The surface that the binder covers on its target, a bacterial DUF4274 domain-containing protein, is largely helical, with strands and loops alongside. The binder is a minibinder of 80 residues. Every structure and outcome here is computed, and none rests on a binding measurement.

Target sequence: MSVGYILVNATLREQIAFRHLPASTKREIAGHPAAAAVVAWYLLEHPGDAIAFVNDHDDVWPFASGAFGDLSDYADLTDPVVADLIAAGILRDEGMGYVDEDDPTVFVRKLTNIWGSDDTVESGPHGST

Starting binder: QSFADFLGNDEDAFIMLMMMMQMMPTLRRKRQEDGLSDEQILEALAKSFREEGLPVNADQVLEFLKRNGISKERFFKALQ

This is the structural model for those sequences.
Amino acid sequence: MSVGYILVNATLREQIAFRHLPASTKREIAGHPAAAAVVAWYLLEHPGDAIAFVNDHDDVWPFASGAFGDLSDYADLTDPVVADLIAAGILRDEGMGYVDEDDPTVFVRKLTNIWGSDDTVESGPHGST
Amino acid sequence: QSFADFLGNDEDAFIMLMMMMQMMPTLRRKRQEDGLSDEQILEALAKSFREEGLPVNADQVLEFLKRNGISKERFFKALQ
């Protein structure tokens, strides 16, 4: 059974659960074209907040106050941060990679990380001949 | 360990994300108070990674940032 992670901001009572990316394990977060960018963007925008990765097997809350039970009240900022990354030109929204016909809340975003994909940029402009 | 082999190790990349999260206040202080150059800041971060057993140099730290959508300019702007 793999250990799943979310990013928790105890200062603002926010979380990044990586919905519609999706990512949960260390490998999925670090290897996903957008998930690590979401983490990095959020961290750079919150330089003093109490932030930690929290996993679903921890029995120790990593912050000075609060508890795991409080997370149901934490707002999931994944979608807003993805929108900020798209607006900043770091991610390109390429639509949906998967959409469940029976449950519209189950889908996967198709995102390209522009800043980390120099080959994609180079072939686009130069291939216009 | 080659550069490509390093970047293919997802656990090491995850550790780098966690360490970047922890190092930003220290790097900001070094920039603002000690006047470190861009290269000195990247080397300080690379040294912290090496102290945790991640055999990386400053160029590999830059590549890590790029792969995570962080331009050099945005990274150093965040230290101001």

Mutations are always in the binder. Each variant is built from the reference, meaning the best design so far, and is compared with it.

Problem. The starting design has no reliable pose, so its contacts are unknown. What happens when Asn68 goes to Leu in the third helix and Gly69 to Ala in the following loop?

Solution. Predicted affinity rises, and this variant becomes the reference. Leu68 grazes the target's Ala36, Ala37 and Ala40, while Ala69 rests on target Trp115. Both add nonpolar surface opposite nonpolar partners, which may help, but their shares cannot be separated.

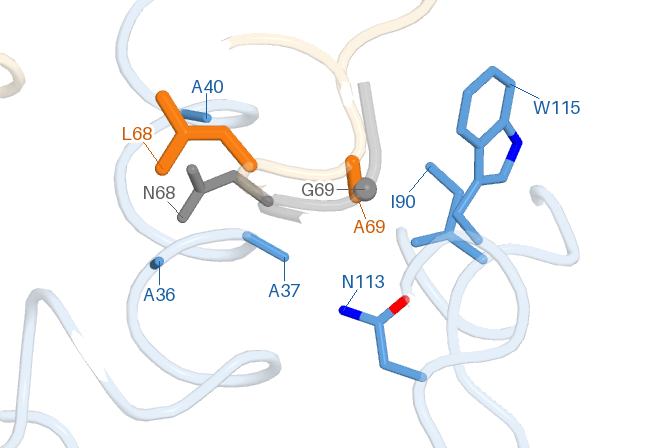
Asn68 to Leu and Gly69 to Ala near target Ala36, Ala37, Ala40 and Trp115, with old side chains gray, new ones orange and target residues blue. The close-ups each come from a single predicted structure, whose polar contacts are dashed; the discussion ignores those that don't recur across predictions.

Problem. Leu17, in the first helix, lies against target Val39, and Leu68 brushes the three target alanines. How do Leu17 to Phe and Leu68 to Ala fare together?

Solution. The variant ranks far worse and has no dependable pose. The ring may crowd the surface near Val39, or alanine may be too short to reach its partners.

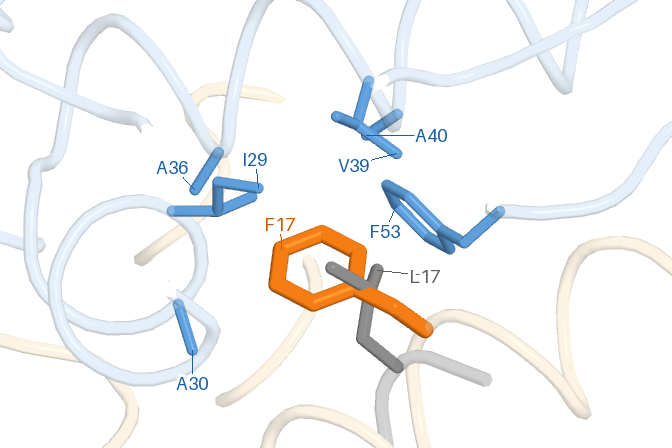
Leu17 to Phe, with target Ala36, Val39 and Phe53.

Problem. Ala13, in the first helix, only just reaches target Ala30. What does Ala13 to Tyr do?

Solution. It comes out behind in the prediction. Yet Tyr13 packs against target Ala30 and Ala36, and binder Leu68 settles onto target Ala40. These added contacts do not explain the loss, though the bulky ring may carry a cost in fit.

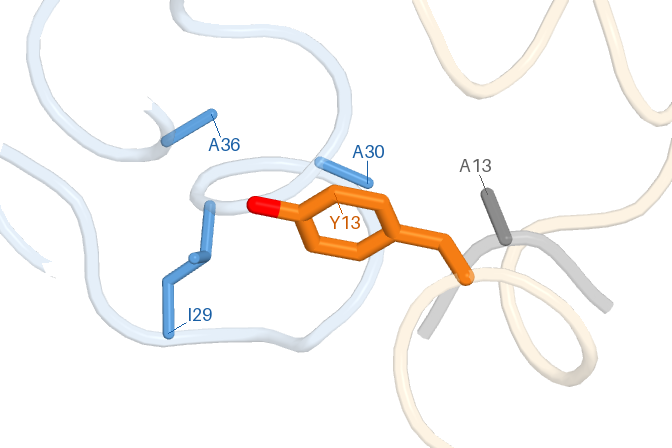
Ala13 to Tyr, with target Ile29, Ala30 and Ala36.

Problem. Asp10, in the first helix, forms a salt bridge with target Arg27. Arg74, in the fourth, lies along target Trp41 and Leu44. What follows from Asp10 to Gln with Arg74 to Lys?

Solution. Predicted affinity falls, and the placement of the binder becomes uncertain. Glutamine gives up the negative charge, while lysine stays positive but lacks arginine's flat guanidinium group, which suits aromatic neighbors. Either could matter.

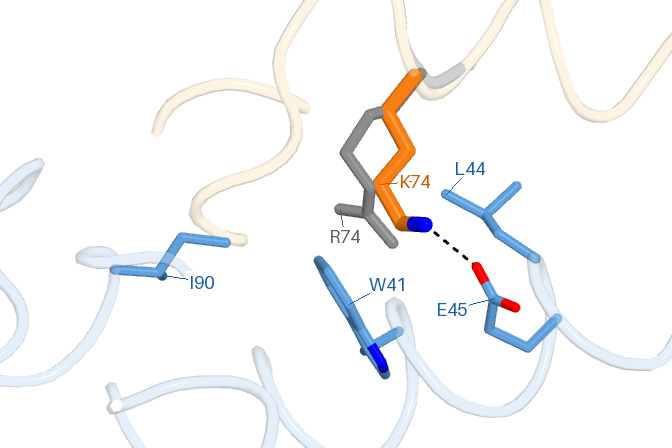
Arg74 to Lys, with target Trp41, Leu44 and Glu45.

Problem. Met20, in the first helix, skims target Leu43, and the loop residue Ile70 packs against target Ala40 and Leu44. What is the effect of Met20 to Arg plus Ile70 to Leu?

Solution. The pair is predicted to destabilize the complex, and no clear pose remains. A charge beside Leu43 may be unfavorable, or leucine's different branching may fit less well than isoleucine's.

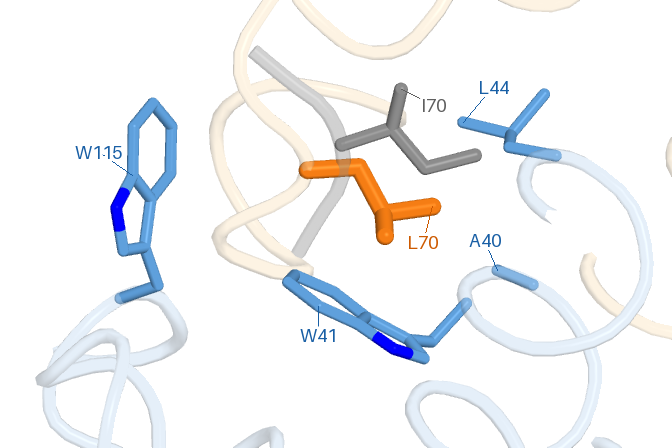
Ile70 to Leu near target Ala40 and Leu44, with the variant laid onto the earlier design's pose.

Problem. Leu68 lightly touches target Ala36, Ala37 and Ala40, and Arg74 contacts target Trp41 and Leu44. Where do Leu68 to Asn and Arg74 to Glu leave the design?

Solution. The result is a large predicted loss, with no trustworthy pose. Asparagine returns a polar group to the alanine patch, and glutamate puts a negative charge near target Glu45. Both are plausible causes.

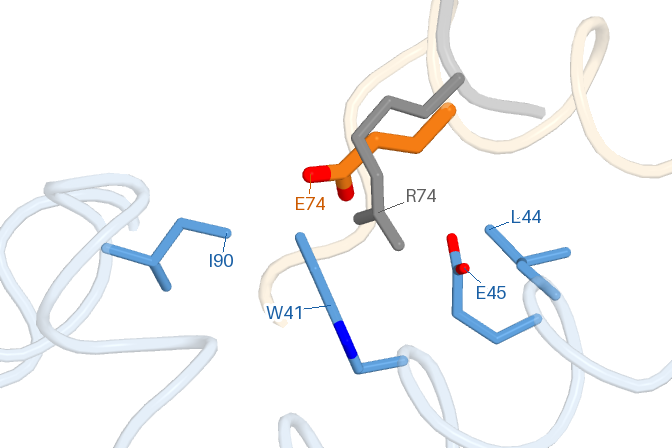
Arg74 to Glu near target Trp41, Leu44 and Glu45, with the variant laid onto the earlier design's pose.

Problem. The loop residue Ser71 rests against target Trp115. How does Ser71 to Asn compare?

Solution. It ranks about the same, so serine stays. Asn71 has no lasting target contact, and binder Glu11 stops packing on target Lys26. Meanwhile binder Ala69 reaches target Ile90, and binder Arg74 hydrogen-bonds to the backbone of target Trp41. These shifts may roughly cancel.

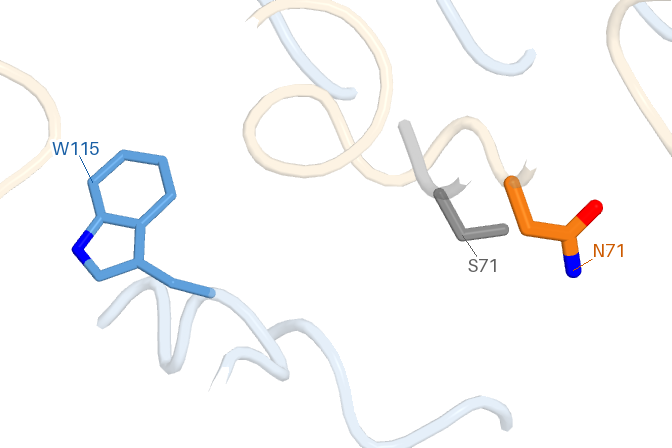
Ser71 to Asn, with target Trp115.

Problem. Asp10 pairs with target Arg27, and Met20 makes slight contact with target Leu43. What comes of Asp10 to Val with Met20 to Ile?

Solution. Predicted affinity falls sharply, and the pose is no longer well defined. Valine cannot form the salt bridge, and both new side chains branch close to the backbone, which may sit awkwardly in this helix.

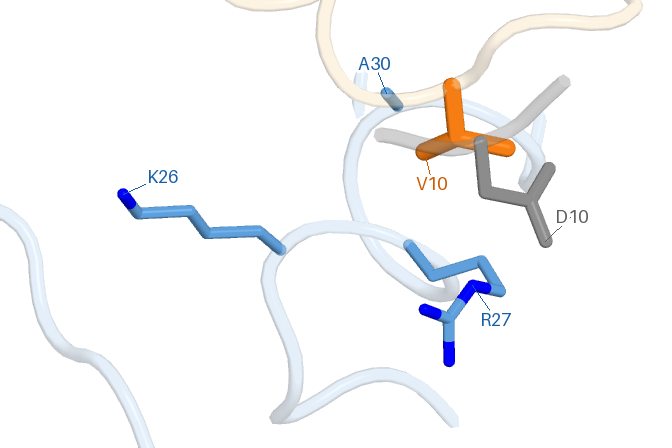
Asp10 to Val, with target Lys26, Arg27 and Ala30.

Problem. Asp10 still bridges to target Arg27, and Ile70 sits on target Ala40 and Leu44. How does Asp10 to Phe do alongside Ile70 to Leu?

Solution. This variant ranks worse and lacks a convincing pose. Ile70 to Leu has now appeared in two losing pairs, which casts suspicion on it, although the large ring at position 10 could also be responsible.

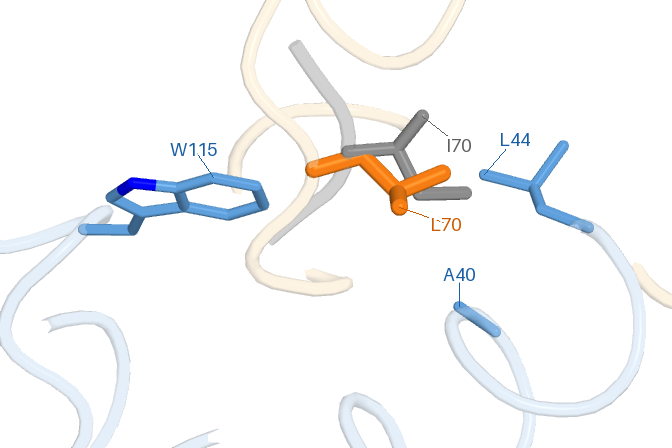
Ile70 to Leu, with target Ala40, Leu44 and Trp115.

Problem. Asp10 packs and pairs with target Arg27. Met21, further along the first helix, contacts target Leu43, Ile51, Ala52 and Phe53. What do Asp10 to Pro and Met21 to Ile bring?

Solution. They bring a large predicted gain, and both pass into the new reference. Pro10 packs on Arg27 without a salt bridge, and Ile21 keeps all of methionine's partners except Ala52. Binder Met20 and Met24 now pack on target Leu43, and binder Leu68 on target Ala40. Binder Glu11 loses a salt bridge to target Lys26, and binder Ser71 leaves target Trp115.

The less flexible proline and isoleucine may seat the helix better, though neither can be credited alone. The salt bridge at position 10 is evidently dispensable here, so its removal need not explain the earlier losses.

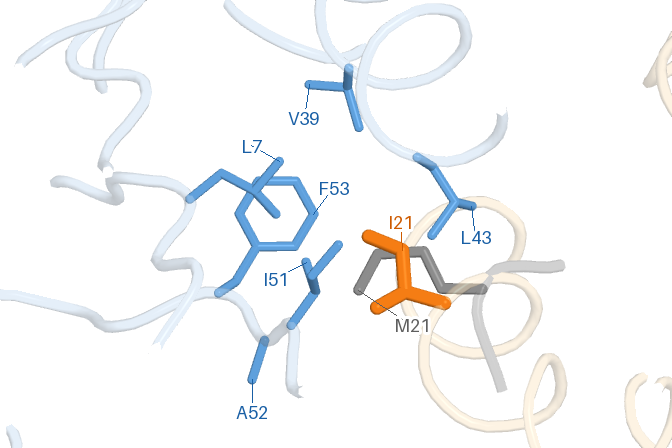
Met21 to Ile, with target Leu43, Ile51, Ala52 and Phe53.

Problem. Arg67, in the third helix, makes no persistent contact with the target. What does Arg67 to Tyr change?

Solution. Predicted affinity holds about level, and the reference keeps arginine. Tyr67 hydrogen-bonds to the backbone of target Ala30, and binder Ser71 returns to target Trp115. The new bond may do little more than replace one to water.

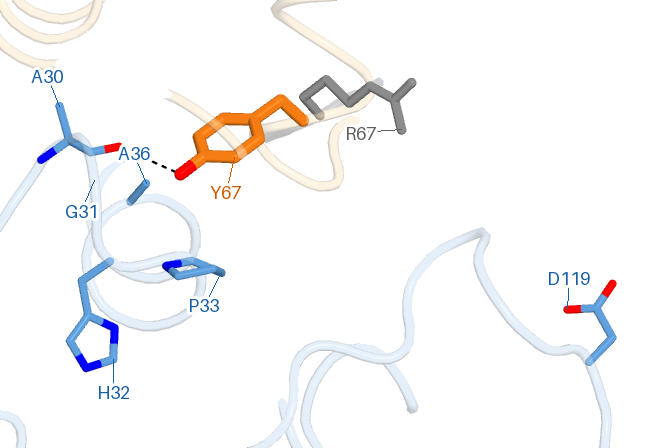
Arg67 to Tyr, with target Ala30, Gly31, His32 and Pro33.

Problem. Gln1, at the binder's tip, has no steady partner, while Ala78 in the fourth helix packs against target Leu44. How do Gln1 to Glu and Ala78 to Leu fare?

Solution. The variant comes out far behind in the prediction. Glu1 stays free, and Leu78 touches target Leu44 and Pro47. However, binder Met20 and Met24 lose target Leu43, and binder Arg28 loses Pro47. The larger leucine may wedge the first helix away, although it is not tested alone.

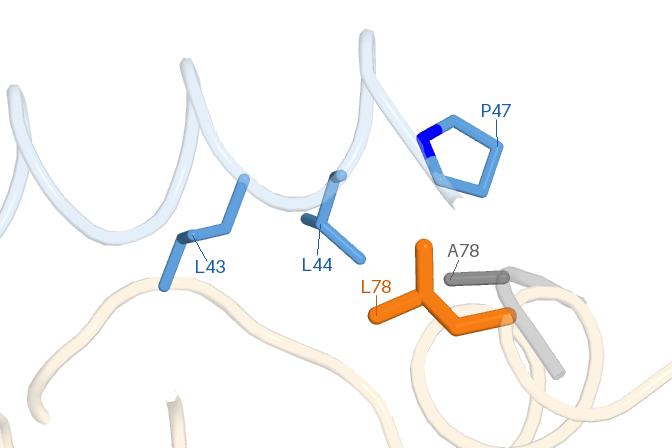
Ala78 to Leu, with target Leu43, Leu44 and Pro47.

Problem. Phe14, in the first helix, sits among target Tyr5, Lys26, Ile29 and Phe53. What happens with Phe14 to His?

Solution. The mutation is predicted to destabilize the complex greatly. His14 retains only Lys26. Binder Glu11 gains a salt bridge to target Arg27, and binder Met18 and Met24 reach target Lys26 and Leu44 respectively, but this does not compensate. A smaller, more polar ring probably cannot fill this largely hydrophobic pocket.

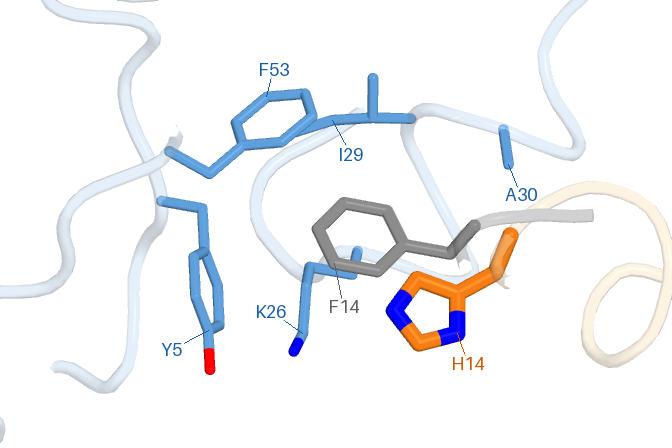
Phe14 to His, with target Tyr5, Lys26, Ile29 and Phe53.

Problem. Gln1 has no regular contact with the target. What is the effect of Gln1 to Asn?

Solution. The ranking is essentially unchanged, and the mutation is not kept. Asn1 touches target Ser117, and binder Ala4 forms a backbone-to-backbone hydrogen bond with target Ala30. Contacts at a presumably mobile chain end may be worth little.

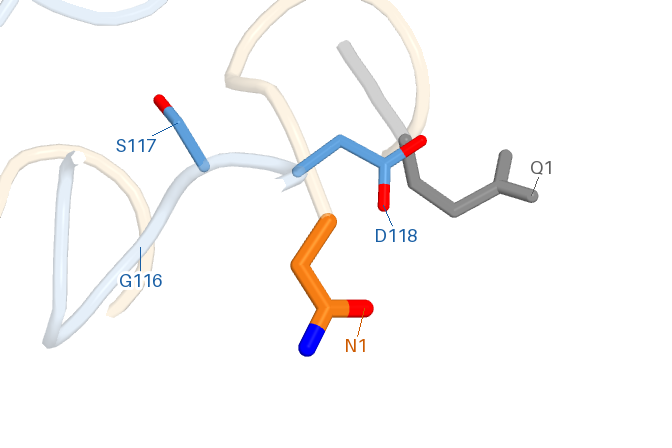
Gln1 to Asn near target Gly116, Ser117 and Asp118, with the old binder laid onto the new pose.

Problem. Glu11, in the first helix, leans on target Lys26. How does Glu11 to Asp compare?

Solution. There is no clear predicted gain or loss, so glutamate remains. The shorter Asp11 only grazes Lys26 but keeps the negative charge, suggesting that close packing matters little here.

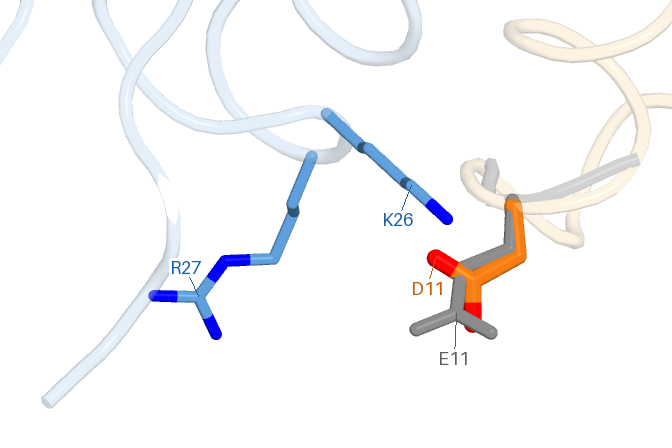
Glu11 to Asp, with target Lys26 and Arg27.

Problem. Met24, in the first helix, packs against target Leu43. What does Met24 to Gln do?

Solution. Predicted affinity falls. Gln24 still touches Leu43, and the binder's tip even gains contacts: Ser2 meets target Gly31, while Ala4 packs and forms a backbone hydrogen bond with target Ala30. A polar amide is probably a poorer partner for leucine than methionine's nonpolar side chain.

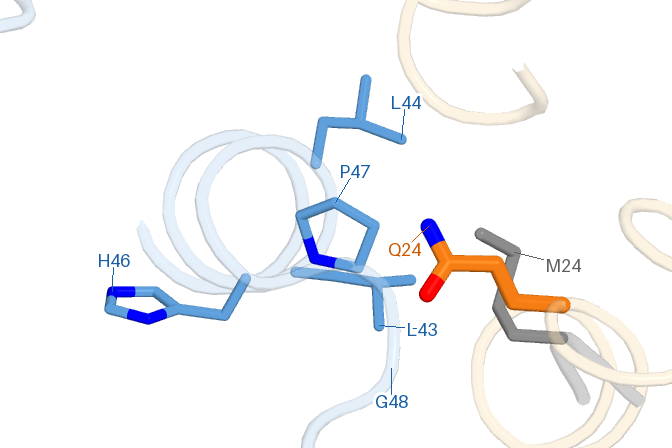
Met24 to Gln, with target Leu43, Leu44 and Pro47.

Problem. Lys66, in the third helix, hydrogen-bonds through its backbone to target Trp115. What follows from Lys66 to Asp?

Solution. The change is predicted to stabilize the complex, and the variant becomes the reference. Asp66 keeps the backbone bond and adds another hydrogen bond to Trp115, while binder Ala4 packs on target Ala30. Aspartate can accept a hydrogen bond where lysine's side chain can only donate, which may account for the gain.

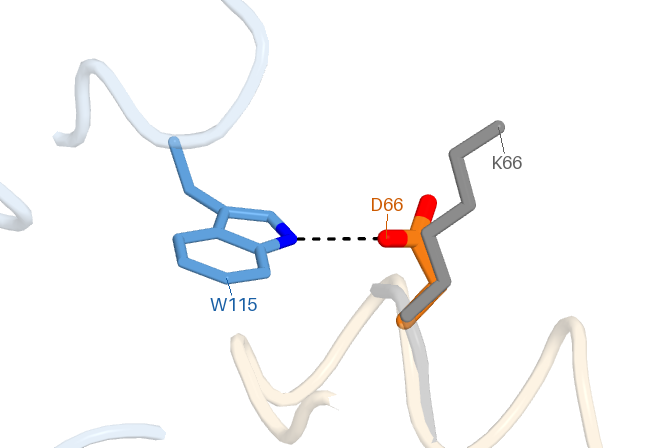
Lys66 to Asp, with target Trp115.

Problem. Leu17 now contacts target Ala36, Val39 and Phe53. Arg74 lies on target Trp41 and Leu44 and forms a salt bridge with target Glu45. How do Leu17 to Phe and Arg74 to Asn fare?

Solution. The variant ranks far worse, with no settled pose. Asparagine lacks arginine's reach and charge, and phenylalanine may again be too bulky. Both variants carrying Phe17 lose heavily in the prediction, but each includes another mutation.

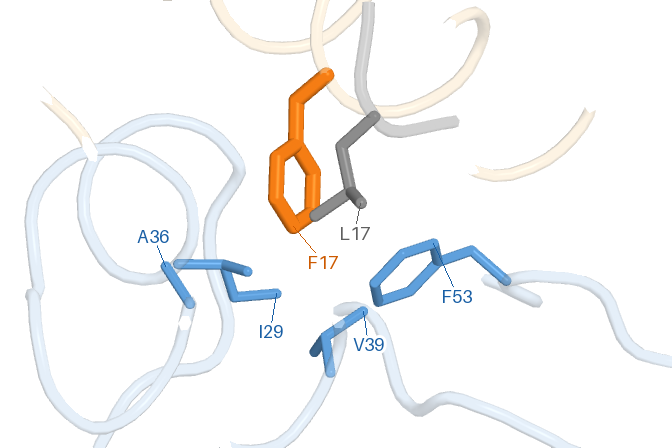
Leu17 to Phe, with target Ile29, Ala36, Val39 and Phe53.

Problem. Leu68 now packs on target Ala36 and Ala40, and Arg74 contacts target Trp41, Leu44 and Glu45. What do Leu68 to Asn and Arg74 to Glu do in this reference?

Solution. Predicted affinity again falls steeply, and the pose becomes unreliable. The intervening gains do not rescue this pair, which probably sacrifices nonpolar packing and turns attraction to Glu45 into repulsion.

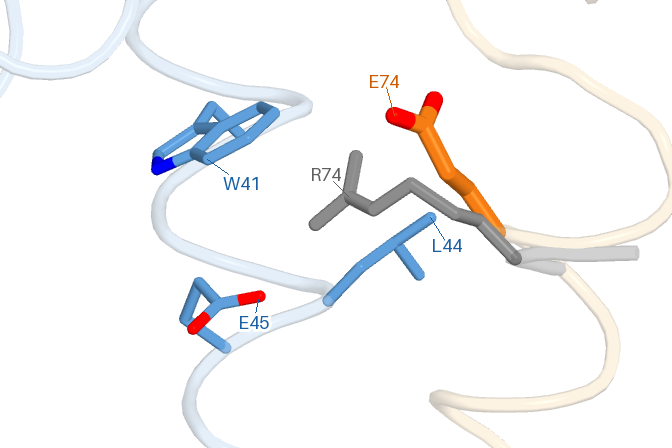
Arg74 to Glu near target Trp41, Leu44 and Glu45, with the variant laid onto the earlier design's pose.

The best design overall carries Asp10 to Pro, Met21 to Ile, Lys66 to Asp, Asn68 to Leu and Gly69 to Ala. It ranks far better than the start, and its interface is predicted with confidence.

Final binder: QSFADFLGNPEDAFIMLMMMIQMMPTLRRKRQEDGLSDEQILEALAKSFREEGLPVNADQVLEFLDRLAISKERFFKALQ

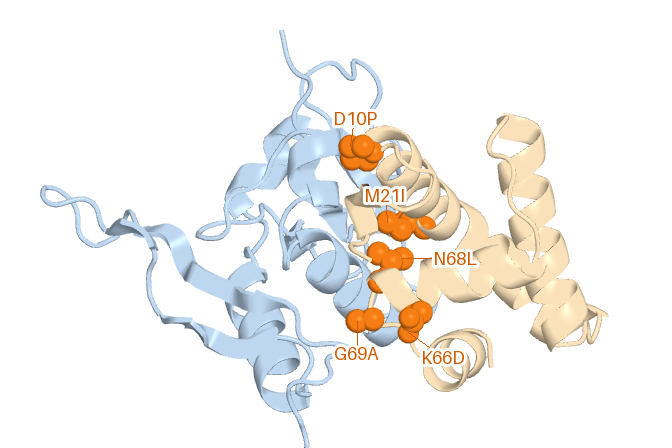
The whole final complex, with the target pale blue, the binder pale orange and side chains that differ from the start as orange spheres.

For this target, the predictions favor a closely fitted nonpolar face on the binder's first helix. It needs a hydrophobic ring like Phe14 among target Tyr5, Lys26, Ile29 and Phe53, and a nonpolar side chain like Met24 on target Leu43. Both are supported by single mutations. Between them, binder Leu17 and Ile21 provide medium-sized aliphatic side chains that cover target Val39, Leu43, Ile51 and Phe53, while binder Pro10 rests on target Arg27.

Across the rest of the site, the predictions favor a hydrogen-bond acceptor like Asp66 beside target Trp115. With evidence only from paired mutations, they also favor nonpolar Leu68 and Ile70 over target Ala36, Ala40 and Leu44, small Ala69 against target Ile90 and Trp115, and the long, positive Arg74 spanning target Trp41, Leu44 and Glu45.

The changes to avoid are more polar side chains at binder positions 14 and 24 and a bulky ring at 13. Less certainly, the predictions also disfavor extra bulk at 17 or 78, small or polar residues at 68, and replacing Ile70 or Arg74. The single substitutions tried at binder positions 1, 11, 67 and 71 make little difference, and added contacts alone do not ensure higher predicted affinity.